Mutations in a minibinder against a Thorarchaeota GTP-binding protein

The target was a GTP-binding protein from Candidatus Thorarchaeota.

Target sequence: MKHISLALIGDQKVGKTTIVNLLHKEFENQGTTYQLSTGDILYTIWELQTSSFEPARIEIFSKSFLEASQPYYRFVIIVSDSSRDDVDKIKISMKFLRQIFPNTRFAIIANKQDFENSFSSKQIEQMIKLPTLGLSAVDTTHRERLLNFIAYLIESDTGL

Starting sequence of the 94-residue minibinder: MKKKVELDKEDLETLIKFKKSDPLFVAFILAGYIKSNFSEVKKLKDVSSEDKEDFIEYIKDQEGFEDYSDDLEELGEVFIENVEDFESFLLQNN

Structure prediction before any mutation:
């Protein structure tokens, strides 16, 4: 059984908790971690409930996440509301997030794709150069797309 | 292996864009820049007005930033105003 650690980060109001709830319908947010089992994969999901740009919070979060996870079996998933402002912040933040989370793979969930002015997931992927899934987390039919995206991320690193 | 981080013109324009609306984000990026490029900083309380001036002077010397002098001073002020929030982050060398 593979043990995958996922850290969901992002600004306030991008929909991080809604993404977590889409993955784990039986749990409301009762803490910073959740476990999800699907097929031969056990996920431990971490949510940074405050903005990623609160230094004390991200420092404590990253230290705990790195201690509880294994190099190369961990992901940081950046949740975005797909707005220009948020994408601009993520783009520059990537220069430093790789230092905060060493030996960690990165991906983006481009949330709020139903909003008229949202960048598409393809646009965000081209701008940031990370695997990107577009979805609307309030649409529960998107749960399968999210699970498939996570499986794709794991398989795309077949050279482990 | 730790790599130096460079802020290009687009990066600085992004910081200038957010200096009023999200100063904590701006301070986070600036702290990361300091940590990456000035590895000699060992105590946050020793990040001084001189370090602010050195940072601003370094940025002013970058190509294409001559016209942003007032904005760079404001970014320096945002950094100084928030440096205590970043003490642990700056001292933790990953």
């Amino acid at each position: 059984m593979k043990h995958i650690s996922l850290a969901l980060i992002g600004d306030q109001k991008v929909g991080k908790t809604t993404i977590v709830n889409l993955l784990h319908k039986e749990f409301e947010n009762q803490g910073t971690t959740y476990q999800l089992s699907t097929g031969d994969i056990l996920y431990t999901i971490w949510e940074l409930q405050t903005s990623s740009f609160e230094p004390a919070r991200i420092e404590i979060f990253s230290k705990s996440f790195l201690e509880a996870s294994q190099p190369y079996y961990r992901f940081v998933i950046i949740v975005s509301d797909s707005s220009r402002d948020d994408v601009d912040k993520i783009k520059i933040s990537m220069k430093f997030l790789r230092q905060i989370f060493p030996n960690t793979r990165f991906a983006i969930i481009a949330n709020k794709q139903d909003f008229e002015n949202s960048f598409s997931s393809k646009q965000i992927e081209q701008m940031i150069k990370l695997p990107t899934l577009g979805l609307s987390a309030v649409d529960t039919t998107h749960r399968e797309r999210l699970l498939n995206f996570i499986a794709y991320l794991i398989e795309s690193d077949t050279g482990l | 292996m730790k790599k130096k981080v460079e802020l290009d013109k687009e990066d600085l324009e992004t910081l200038i864009k957010f200096k009023k609306s999200d100063p904590l984000f701006v301070a986070f990026i600036l702290a990361g820049y300091i940590k990456s490029n000035f590895s000699e900083v060992k105590k946050l309380k020793d990040v001084s007005s001189e370090d602010k001036e050195d940072f601003i002077e370094y940025i002013k010397d970058q190509e294409g930033f001559e016209d942003y002098s007032d904005d760079l001073e404001e970014l320096g002020e945002v950094f100084i105003e928030n440096v205590e929030d970043f003490e642990s982050f700056l001292l933790q060398n990953n």

All structures and effects on binding described here were predicted by computation, not measured.

With the binder mutations K35W+I80E+Q92S, affinity for the target was predicted to increase. In helix 2, K35 had made no lasting contact, whereas tryptophan laid its broad ring against target Q99. In helix 4, position 80 stayed off the interface, and the short S92 lost glutamine's contact with target E59. Binder K43 and K45 now engaged E59, although a few contacts elsewhere disappeared. The tryptophan was a plausible contributor, but the three effects could not be separated. This variant became the parent sequence.

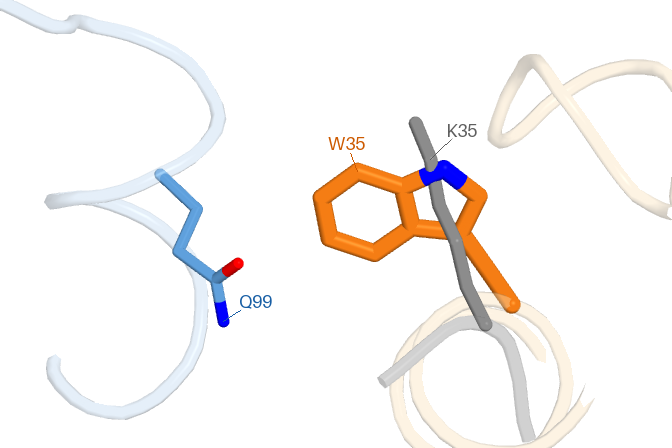
K35W beside target Q99, with the old side chain in gray, the new one in orange and target residues in blue. Here and below, any dashes link polar atoms that lie close in one sampled model; the text goes by what most predictions agree on, which may be fewer bonds.

In the K43M variant, the modelled interaction with the target was preserved. This loop lysine had rested against target E59, close to the like charge of target K63. Methionine kept the contact and removed the charge, which suggested that the charge mattered little on balance. The parent sequence was retained.

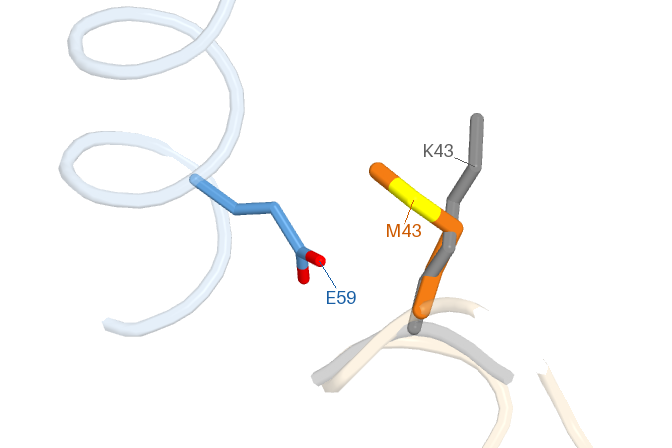
K43M with target E59.

Relative to the parent sequence, D11E+I29R+K43Y was predicted to disfavor complex formation strongly. No reliable binding arrangement emerged, so the new contacts were unknown. Binder D11 had formed a salt bridge with target K95, K43 had touched E59, and I29 in helix 2 had lain against target I92, S93 and F96. Forcing a charged arginine into that largely nonpolar patch was the likeliest cause, though it was not tested alone. The variant was discarded.

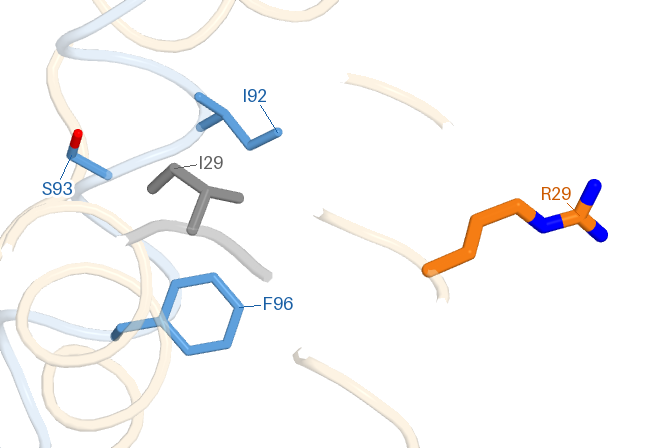
I29R with target I92, S93 and F96, the variant superimposed on the pose of the parent sequence.

The D11L variant was predicted to bind about as strongly as the parent sequence. In helix 1, aspartate had touched target I92 and paired with K95; leucine only grazed I92, K95 and F96. Binder E10 gained a contact with I92 while L15 lost one. The salt bridge thus appeared dispensable, perhaps because exposed ion pairs gain little in competition with water. Aspartate was kept.

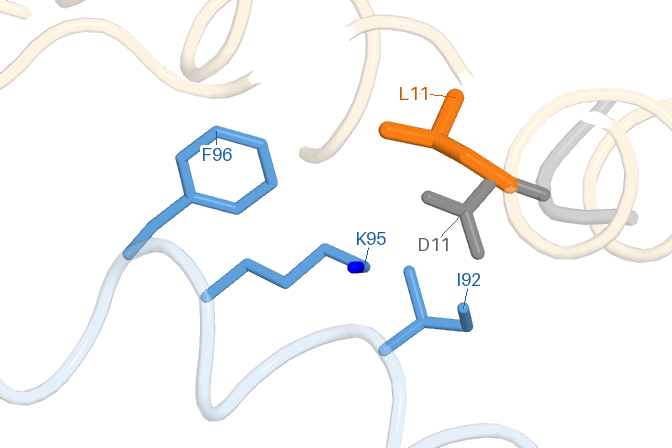
D11L with target I92, K95 and F96.

F25L left the computed stability of the complex essentially unchanged. The helix 2 phenylalanine had contacted target K89 and I92, and leucine contacted F53 and K89 instead. A smaller hydrophobic group apparently served as well between an aromatic ring and the hydrocarbon stem of a lysine. The mutation was not carried forward.

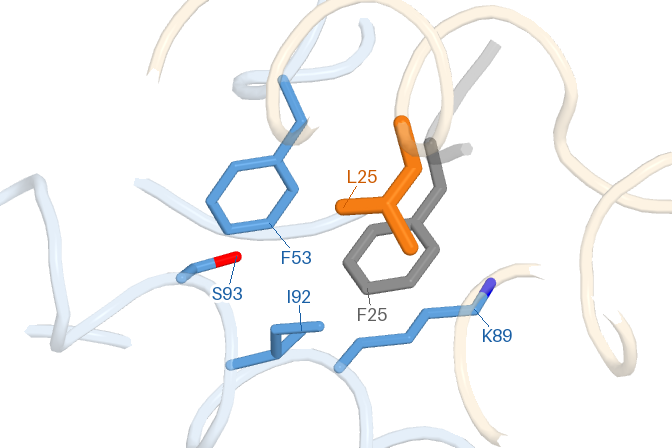
F25L with target F53, K89, I92 and S93.

With L90K, affinity was predicted to rise. Neither leucine nor lysine at this helix 4 position made a persistent contact with the target, so the contacts did not explain the gain. Lysine may have suited the binder's own surface better, but that was conjecture. L90K joined the earlier three mutations in the parent sequence.

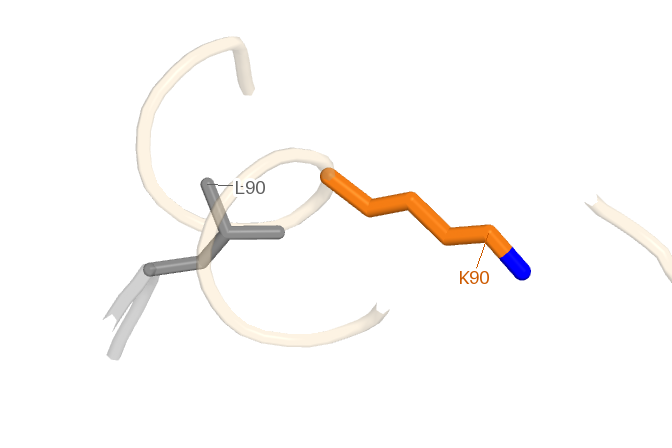
L90K, with the earlier binder superimposed on the new pose and no target residue near enough to draw.

In the W35R variant, the predicted interaction was greatly weakened. Arginine gave up the ring's contact with target Q99 and formed a salt bridge with E59. Binder S36 gained a hydrogen bond to Q99, while T14, F18 and L44 lost contacts with target I92, D88 and P55, respectively. The new polar bonds evidently did not compensate. This site seemed to prefer a broad aromatic face to a flexible cation, consistent with the lack of contact by the original lysine. W35 stayed.

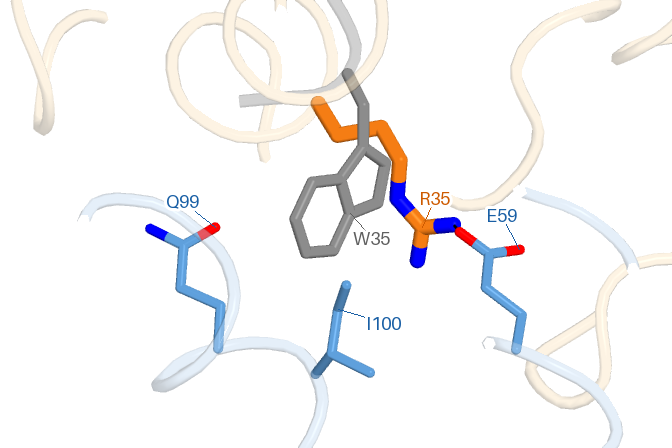
W35R with target E59, Q99 and I100.

Compared with the parent sequence, F25W seemed in the model to leave complex formation unaffected. Tryptophan kept phenylalanine's contacts with target F53, K89 and I92 and added a hydrogen bond to S93. In helix 1, however, binder D11, L15 and F18 each lost a contact, which may have offset the addition. The larger ring was not adopted.

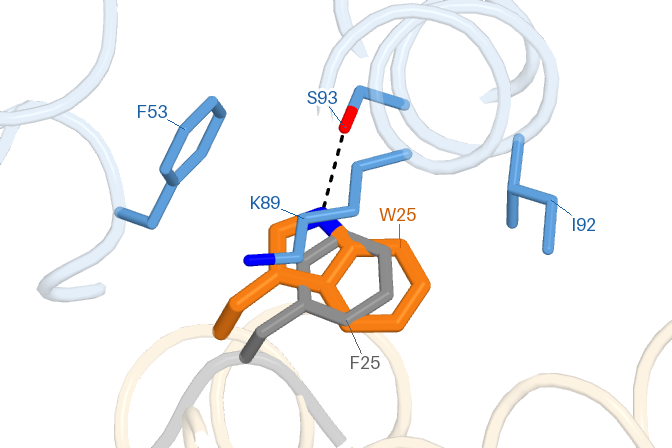
F25W with target F53, K89, I92 and S93.

The K17T variant was expected to bind less strongly. From helix 1, lysine had formed salt bridges with target D85 and D88. Threonine, short and uncharged, made no lasting contact, and binder K45 also lost touch with target A56. Unlike the ion pair at position 11, this pairing with an acidic patch appeared important, and lysine was retained.

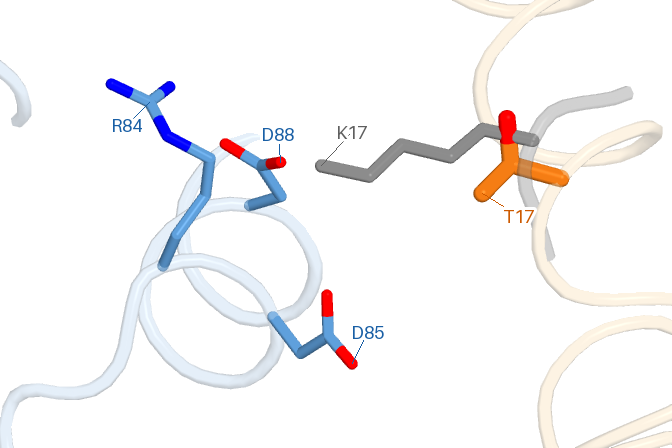
K17T with target R84, D85 and D88.

L15F destabilized the modelled complex. Leucine in helix 1 had rested against target I92, but phenylalanine found no steady partner, and binder Y33 touched I92 instead. The rigid ring presumably fitted this spot less well than a branched aliphatic side chain. The parent sequence was unchanged.

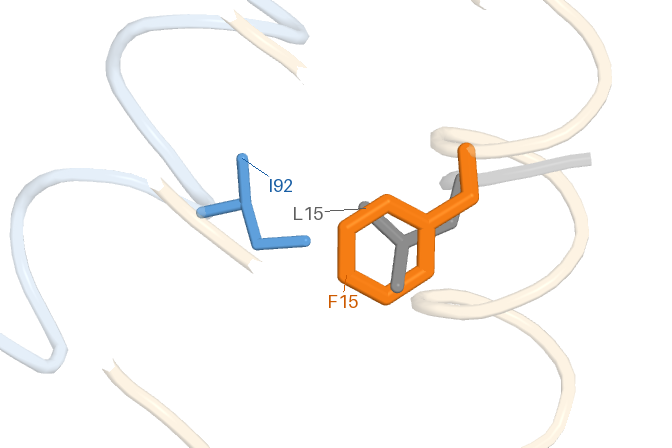
L15F with target I92.

With G32Y, affinity was predicted to fall. Glycine in helix 2 had only brushed target F96, whereas tyrosine contacted P55, F96 and I100. Its neighbors lost contacts in turn: binder F28 with target F53, I29 with S93, and W35 with Q99. The absence of a side chain probably let the helix lie close to the target, and added bulk disturbed that fit. Glycine was kept.

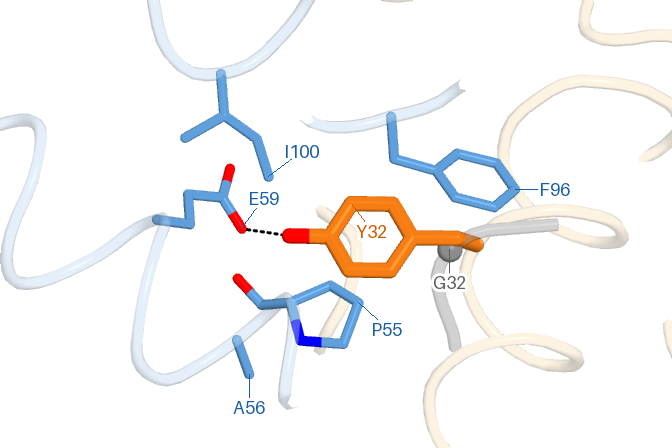
G32Y with target P55, A56, E59, F96 and I100.

In the K2E+K3E+I59L variant, the computed interaction was weakened. In the binder's N-terminal loop, K2 had grazed target Q99 and the backbone of K3 had hydrogen-bonded to it; neither glutamate held a contact. Binder position 59, in helix 3, was off the interface before and after. Reversing both charges may have loosened the terminus, but an effect of I59L within the fold could not be excluded. The variant was set aside.

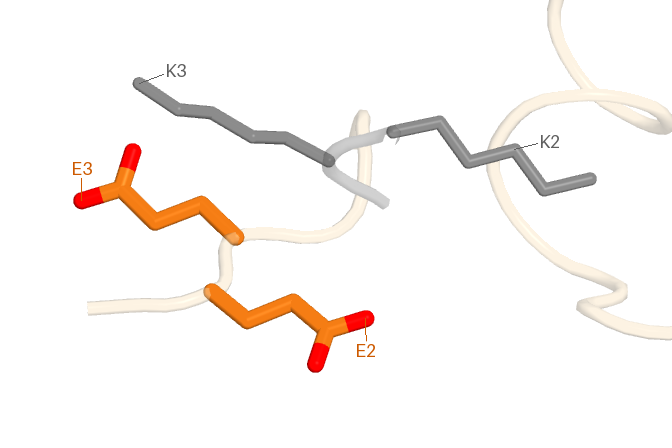
K2E and K3E, with the earlier binder superimposed on the new pose and no target residue near enough to draw.

Relative to the parent sequence, D11Y+F28V+L44S was predicted to disfavor complex formation markedly. Y11 still touched target I92 but lost K95. In helix 2, the smaller V28 kept target F53 and P55 and exchanged I100 for F96. The loop residue L44 had contacted target P55 and E59, with a backbone hydrogen bond to the latter, and serine kept none of this. The binder shifted, and its K3 and V5 lost their contacts. Since D11L had tolerated loss of the salt bridge, the two shrunken hydrophobic side chains were reasonable suspects, though a poorly fitting tyrosine remained possible. None was adopted.

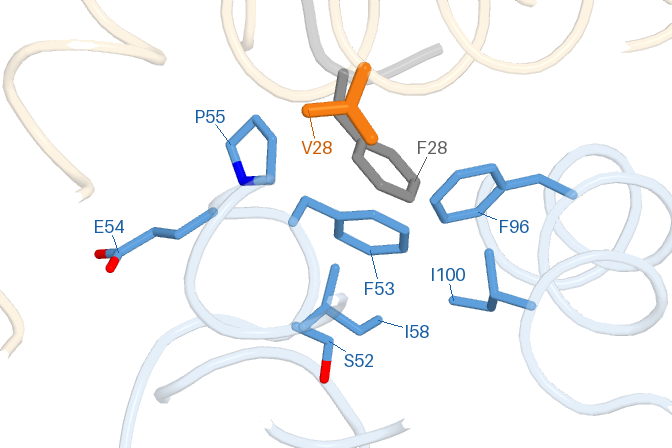
F28V with target residues including F53, P55, F96 and I100.

The K3E+K43D+S48G variant was predicted to bind about as well as the parent sequence. E3 preserved the backbone hydrogen bond to target Q99, so that bond did not require lysine. K43 had only skimmed target E59; aspartate formed a salt bridge with target K63 but sat against the like-charged E59, and the two effects may have cancelled. Loop position 48 remained off the interface. The parent sequence stood.

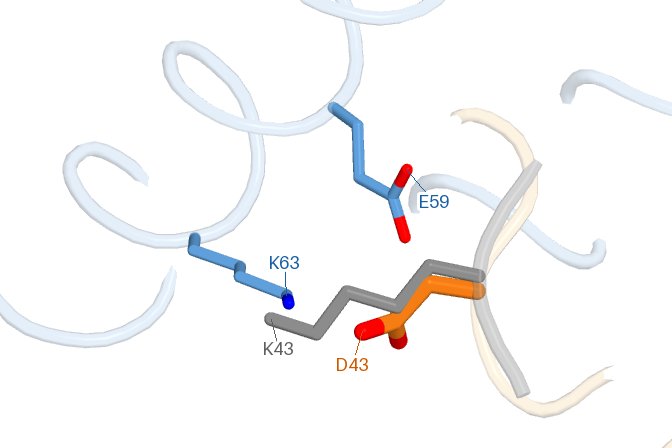
K43D with target E59 and K63.

F25L, now in the background containing L90K, again left the computed stability of the complex unchanged. Of phenylalanine's partners, target F53, K89 and I92, leucine kept only K89, and binder D8 lost its salt bridge with target K95. The contacts alone did not explain this tolerance, but it agreed with the earlier variants at position 25. Phenylalanine remained.

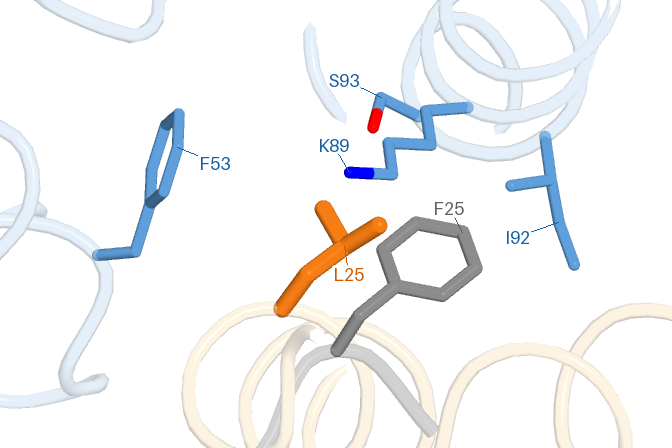
F25L with target F53, K89, I92 and S93.

With K2S+F18N+K19Y, affinity was predicted to drop sharply. In helix 1, the F18 ring had covered target D85, D88 and K89, whereas the small, polar asparagine reached only K89. S2 lost a marginal contact with target Q99, and position 19 had no steady partner in either form. Loss of the ring was the most plausible cause, since even charged side chains offer hydrocarbon surface to an aromatic group, but F18N was not isolated. The variant was dropped.

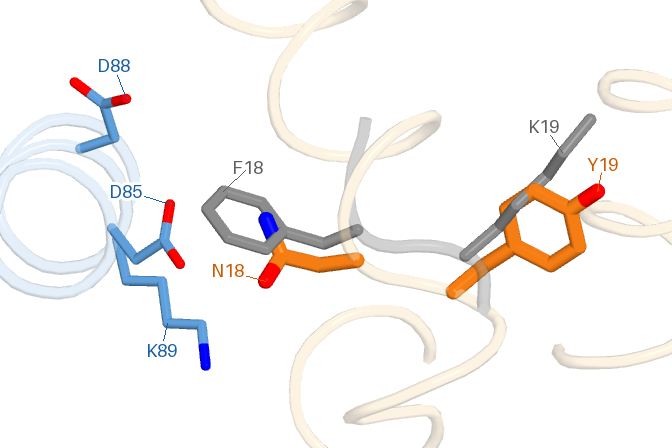
F18N and K19Y with target D85, D88 and K89.

In the K17R+Y33L+F89M variant, the predicted interaction was preserved. Arginine maintained the salt bridges to target D85 and D88, supporting the need for a long cation at position 17. In helix 2, L33 only grazed target K95 and F96, where tyrosine had rested on F96, and binder F28 picked up a contact with F96. In helix 4, M89 touched target E54 instead of A56 and R57. Compensation among the mutations was possible, and they were not carried forward.

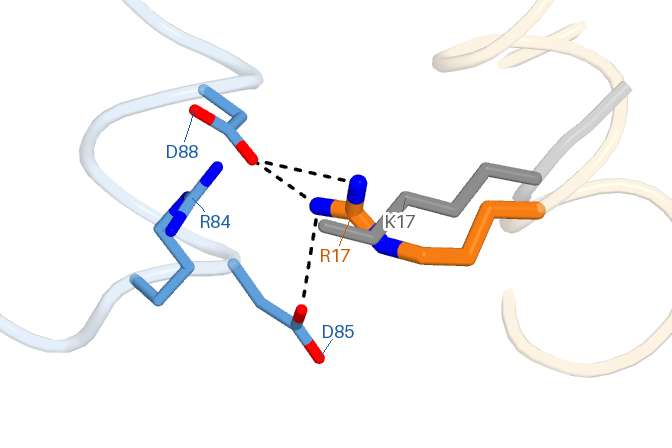
K17R with target R84, D85 and D88.

The best design overall carried K35W+I80E+L90K+Q92S. It was predicted to bind far better than the starting sequence, with a confidently modelled interface.

Final sequence: MKKKVELDKEDLETLIKFKKSDPLFVAFILAGYIWSNFSEVKKLKDVSSEDKEDFIEYIKDQEGFEDYSDDLEELGEVFEENVEDFESFKLSNN

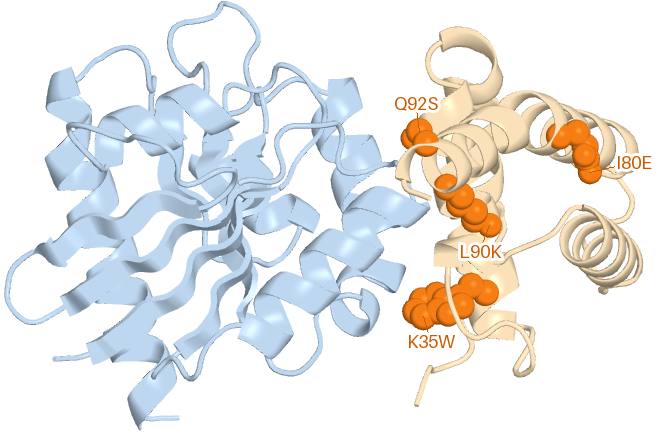
The final complex, with the target in pale blue, the binder in pale orange and side chains that differ from the start as orange spheres.

The predictions favored a binder that covered the nonpolar surface of target F53, P55, I92, F96 and I100 with closely fitting hydrophobic side chains. Single mutations supported tryptophan at binder position 35 against target Q99, leucine at 15 against I92, glycine at 32 near F96, and a long positive side chain at 17 facing D85 and D88. Combined mutations suggested, less firmly, keeping the aromatic F18 over target D85, D88 and K89, and the hydrophobic F28, I29 and L44 on the nonpolar surface. Lysine was favored over leucine at binder position 90, without an evident contact.

The models were more permissive at position 25, which accepted leucine, phenylalanine or tryptophan, at 11, which accepted leucine, and at 43, which accepted methionine or, alongside other mutations, aspartate. They argued against bulky rings at 15 and 32, against removing the charge at 17, against trading the ring at 35 for a salt bridge, and probably against small or charged replacements for the hydrophobic anchors. An added contact brought no predicted gain when established contacts around it were lost.